# Minibinder design against an ATP synthase delta subunit

The target was the delta subunit of ATP synthase from a Parcubacteria group bacterium, or possibly one domain of it.

Target sequence: MKITATQYAKTLYELTNEKSHEEIDGIVLNFAKFLVNARKAKMIPKIVEKFSEIYNKGNGIVEVEATTSRKLSGSQVIKLEEFIKEKYPPASLYEALRAGKIEKVEINNVINEKIQGGIIIRVGDEVMDGSVSAQLKNLKIQLAK

The site was a largely helical surface with a nonpolar middle and polar edges. A 72-residue minibinder lay against it, mainly through its first helix.

Starting binder sequence: MSKRYRIILLYVVVEYVLLAEEFPDLKLKVKKDYVEIYYEGKKLIFPKNPDSKDFEKDFQKKIKKFEKELKK

Co-folded model of the target and the binder:
Amino acid sequence: MKITATQYAKTLYELTNEKSHEEIDGIVLNFAKFLVNARKAKMIPKIVEKFSEIYNKGNGIVEVEATTSRKLSGSQVIKLEEFIKEKYPPASLYEALRAGKIEKVEINNVINEKIQGGIIIRVGDEVMDGSVSAQLKNLKIQLAK
Amino acid sequence: MSKRYRIILLYVVVEYVLLAEEFPDLKLKVKKDYVEIYYEGKKLIFPKNPDSKDFEKDFQKKIKKFEKELKK
């Protein structure tokens, strides 16, 4: 029988969900001992990756990659979060937004100086490229001011 | 509480368990704001809420340096 990184991550999420700080400490300690004894320590990076995905889904967190030529300021990040959640959400988010399942948008700002005056928004496999989207071009103007 | 807290704790505790196989007197202390591994007066400390972009790279460097100190 082969237990996947996703199954380990789901177990960690379920065991630590809605637990106190002290309970989480003990649960994670036991979980770590189990993984080492089962010789699964090298799976930890994959388990963490899957845990982050499961955690985000369970807490209504959507991670968004925003590629810009320069680092976004804190106020620009807030404006981008509002834009994505409330004004022009990517199509892949429509159903979740309608169902009220999205609590927070988290921006991961990636710098690429070569995109020259654009903003590229990636949510999963969906890409909104500001070089071809009037809505994103308008957003960029708003962020500059 | 946060997902980063759980992730950091998991990384630190896994490494503690692995090191403790070679150094049975190694101690782990989980405090409110940080996790500490110590051995014979030597300490390695990880904040529970670090800047996320630095954690994994910084973590591996700190562990390797600490492991070399343990073998002295």

All structures were modeled, and the binding outcomes drawn from them are predictions rather than measurements. Each candidate carried changes to the binder and was compared with the best design so far.

## The N-terminus and first helix

M1Y/R6N was predicted to diminish binding. Binder R6 had packed against target T16, I24 and F51 and hydrogen bonded to T16. The shorter asparagine lost I24 and the bond to the T16 backbone, perhaps underfilling the site. At the N-terminus, Y1 engaged target H21 in place of the backbone bond from M1 to target Y55.

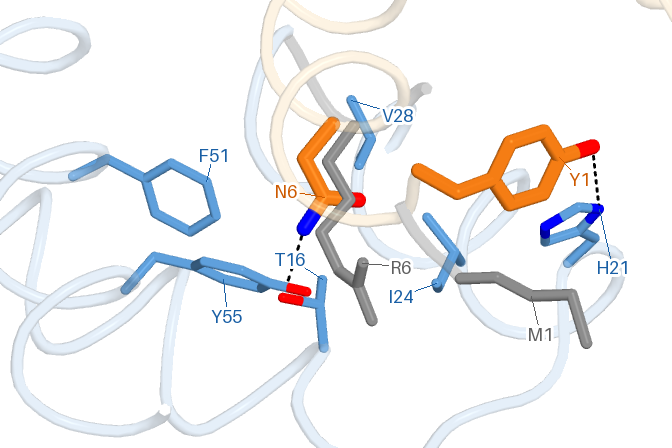
M1Y/R6N near target T16, H21, F51 and Y55, with old side chains gray, new ones orange and target residues blue. Throughout, dashed lines are the polar contacts of just the one model drawn; the description keeps to bonds found in a majority of the models.

R6L/V14E came out behind in the prediction. Leucine gave up the hydrogen bonds to target T16 but added packing on V28. Farther along the helix, binder V14 had rested on target A32 and I44, whereas glutamate kept only I44. A charge on this nonpolar patch may have been costly, so leucine could not be judged alone.

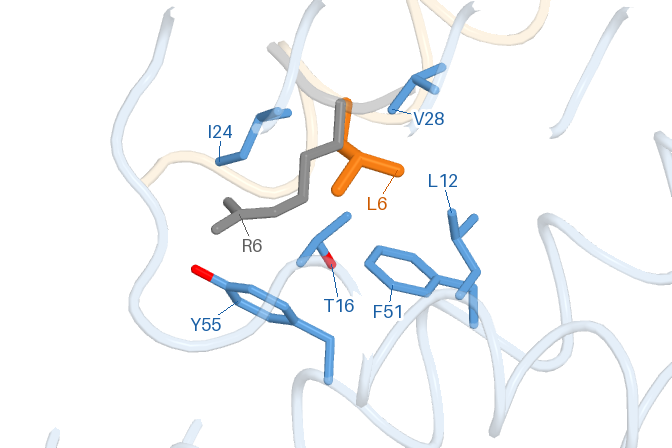
R6L among target L12, T16, I24, V28 and F51.

The candidate K3E/V17R also fell behind in the prediction. Binder K3, at the start of the helix, had formed a salt bridge with target E63 and a hydrogen bond to N56. Glutamate lost both, bonding to S52 instead, and probably sat poorly near the like charge of E63. Binder R17 kept the contact with target V36 and added K33.

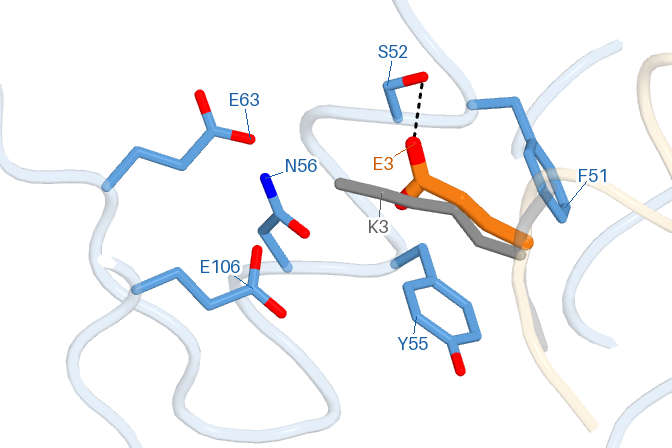
K3E beside target S52, Y55, N56 and E63.

With Y5T/L18F, predicted binding diminished. Binder Y5 had packed on target H21 and I24 and hydrogen bonded to H21 and D25, but threonine, presumably too short, made no lasting contact. Binder L10 also slipped off target V28 and F31. F18 met the same target residues as the leucine had, V36 and A41.

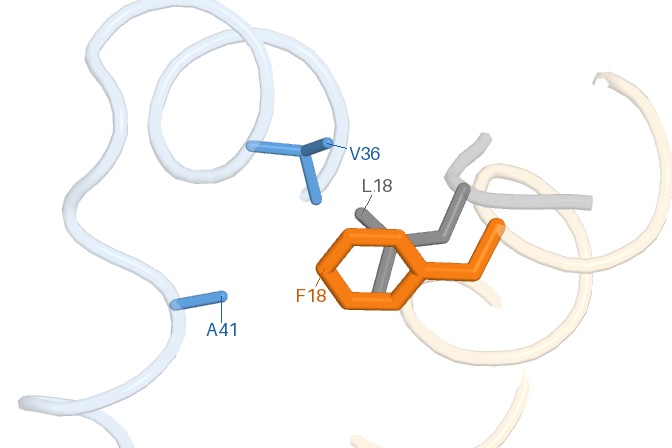
L18F next to target V36 and A41.

K3Y/L18V was predicted to diminish binding as well. Tyrosine still lay against target S52 and Y55, but replaced the salt bridge to E63 with a neutral hydrogen bond and lost N56. The smaller V18 no longer reached target A41. Either loss could have contributed.

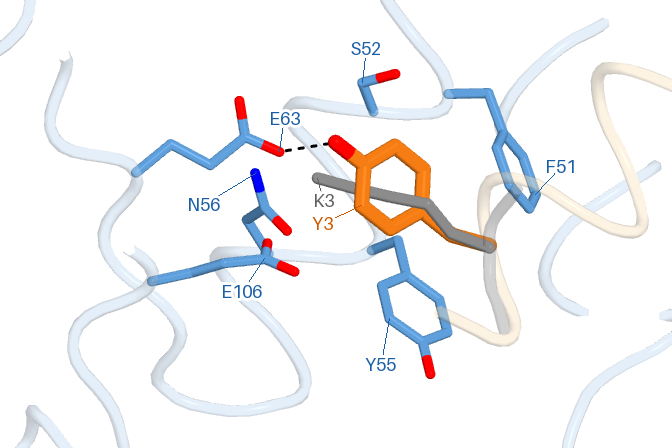
K3Y near target S52, Y55, N56 and E63.

## The middle of the first helix and its flanks

I7Y/E21D came out far behind in the prediction, and the complex could not be modeled reliably. Binder I7 had nestled against target V48 and F51, while binder E21 had only grazed V36. A bulky, hydroxyl-bearing ring in that nonpolar contact was the likelier cause, though no new contacts were available to confirm it.

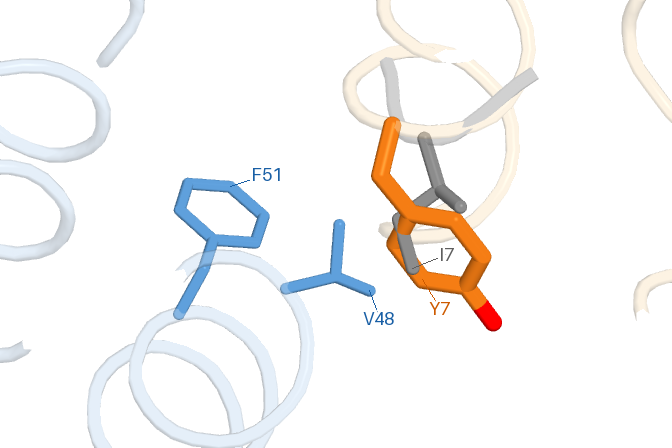
I7Y beside target V48 and F51.

For K3Y/L10Q, predicted binding diminished sharply, with no dependable placement of the binder. Binder L10 had sat among target V28, F31, A32 and I44, where a polar amide would find few hydrogen-bond partners. Since the earlier K3Y candidate had retained a modeled interface, L10Q was the stronger suspect.

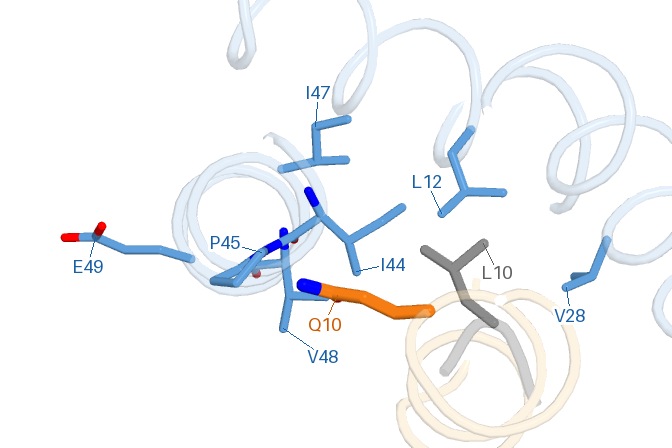
L10Q, overlaid on the earlier design's pose, near target V28, I44 and V48.

Y11H/K32R left predicted binding about the same. Histidine kept the tyrosine's contact with target V48 but lost I44, suggesting some latitude at position 11. In a binder loop, K32 had only brushed target H21, and arginine made no steady contact.

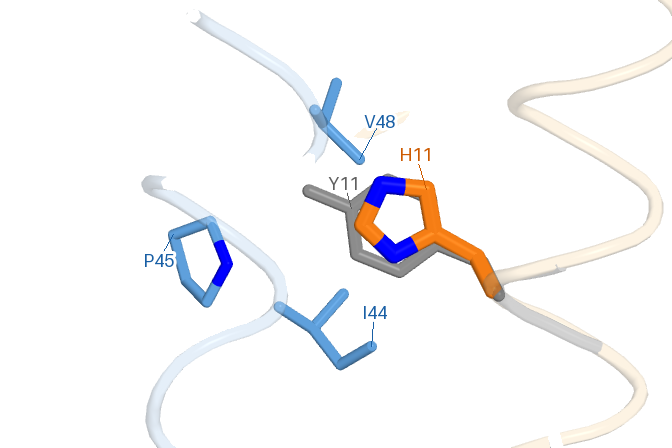
Y11H near target I44, P45 and V48.

S2A/K3N came out behind in the prediction. Position 2 scarcely met target Y55 with either side chain. Asparagine at position 3 kept Y55 but lost S52, N56 and the E63 salt bridge, and binder M1 lost its backbone bond to Y55. This again suggested that the lysine's reach and charge mattered.

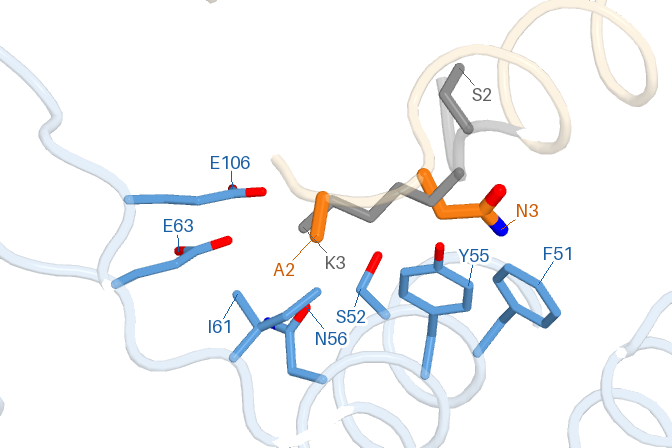
S2A/K3N near target S52, Y55, N56 and E63.

## Position 6 and the loop at position 53

R6I/K53P was predicted to boost binding and became the best design so far. Isoleucine surrendered the arginine's hydrogen bonds to target T16, kept its packing on T16, I24 and F51, and added L12. A branched hydrocarbon plausibly suited this mostly nonpolar pocket better than a charged group. Binder K53 had made no stable contact, and proline only skimmed target N108 and N109.

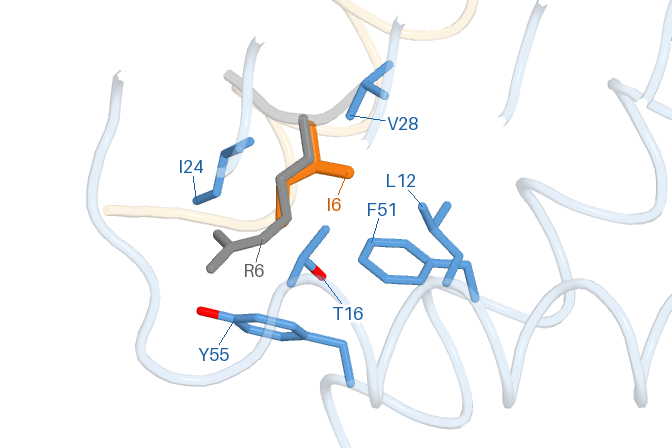
R6I among target L12, T16, I24 and F51.

On this new background, E21M/P53Y came out level in the prediction and was not kept. Binder M21, like the glutamate, hardly reached target V36. Y53 gained a hydrogen bond to the backbone of target I107, with no evident benefit for the pair.

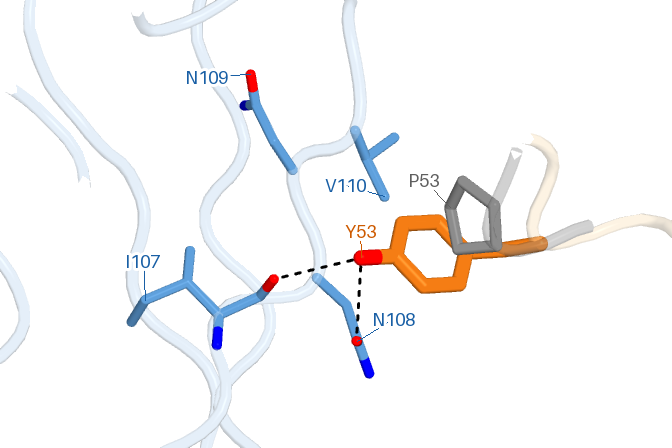
P53Y beside target I107, N108 and N109.

I6R/E22K was predicted to diminish binding. The restored arginine regained its hydrogen bonds to target T16 but lost packing on L12 and T16, and binder L18 left target A41. Position 22 had no steady contact with either charge. Because P53 remained, the result pointed to isoleucine as the likely source of the earlier gain.

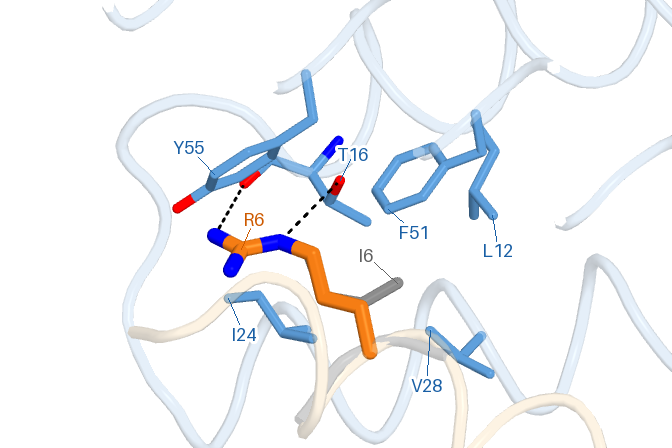
I6R among target L12, T16, I24 and F51.

## The first helix and the periphery

V13S/D58E came out ahead in the prediction and was carried forward alongside R6I/K53P. Binder V13 had packed on target L29 and A32. Serine kept only L29, which binder L28, on the first strand, now also touched. Position 58, in the second helix, made no sustained contact before or after. A smaller residue at position 13 may have let the strand settle closer, but the contacts did not clearly explain the gain or assign it to either change.

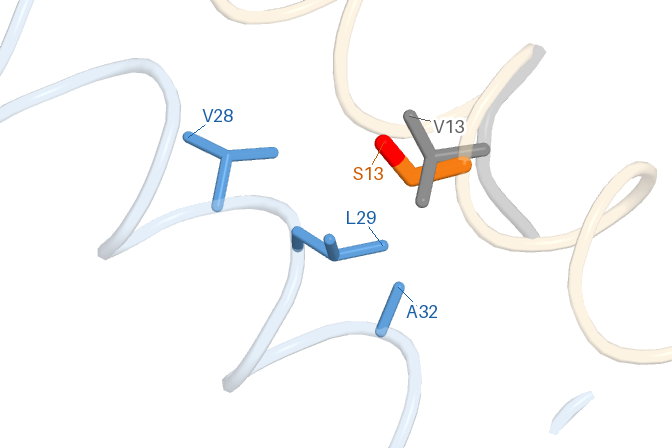
V13S near target V28, L29 and A32.

P50S/D54N made little difference to predicted binding and was set aside. Both positions lay in a binder loop, and neither the old nor the new residues engaged the target steadily.

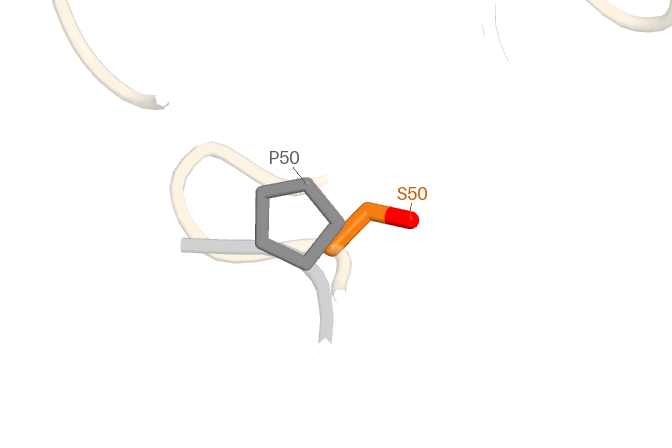
P50S, with no target residue close enough to be drawn.

The prediction for P53K/K62A was likewise about unchanged, and the changes were not kept. Lysine, like proline, only grazed target N108, and binder position 62 stayed out of the interface. Binder L28 lost target L29 without apparent cost, casting doubt on that contact's importance.

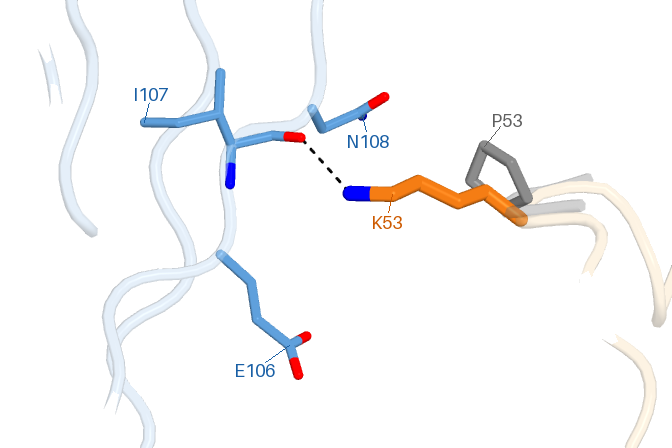
P53K near target E106, I107 and N108.

S13G/L18P drew roughly even in the prediction and was not adopted. Binder G13 only brushed target L29 and A32, and P18 hardly touched V36, which binder V14 now reached. Glycine and proline usually destabilize helices, and the contacts did not explain why they were tolerated here.

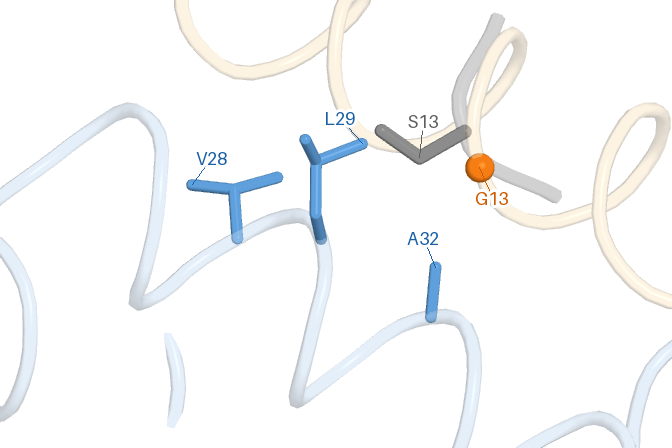
S13G beside target V28, L29 and A32.

I6V/I7G was predicted to diminish binding. Valine kept target L12 and F51 but lost T16. Glycine, lacking a side chain, lost F51 and scarcely met V48, while binder L10 lost target F31. Thinner nonpolar packing was the probable cause, although the two changes were not separated.

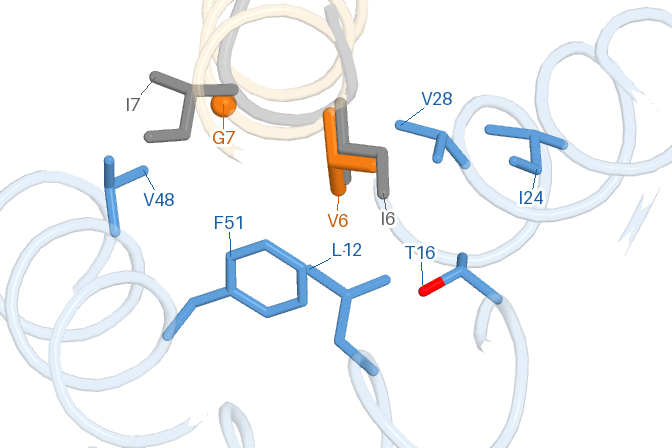
I6V/I7G near target L12, T16, V48 and F51.

## The resulting complex

The best design overall carried R6I/V13S/K53P/D58E. It came out far ahead of the starting design in the prediction, with a confidently modeled interface.

Final binder sequence: MSKRYIIILLYVSVEYVLLAEEFPDLKLKVKKDYVEIYYEGKKLIFPKNPDSPDFEKEFQKKIKKFEKELKK

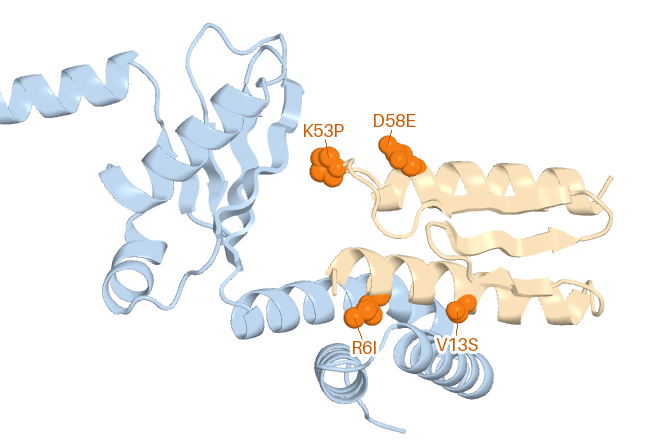
The final complex, with the target pale blue, the binder pale orange and side chains that differ from the start as orange spheres.

## What the target wants from a binder

The predictions favored a helix with an aliphatic core: binder I6 against target L12, T16 and F51, I7 against V48 and F51, and L10 among V28, F31, A32 and I44. Binder L9 and V14 extended this nonpolar face. At position 6, packing appeared more valuable than hydrogen bonds to target T16.

At the polar edges, the predictions favored a long, positive side chain at binder position 3, where lysine paired with target E63, and a tyrosine at position 5 reaching target H21 and D25. Position 13 accepted a small residue, while position 11 and the loop around position 53 seemed permissive.

Since changes came in pairs, the warnings remain inferences. The predictions argued most strongly against a bulky aromatic at binder position 7 or a polar residue at position 10. They also disfavored replacing K3, shortening Y5, shrinking I6 and I7 together, or placing an acid at position 14.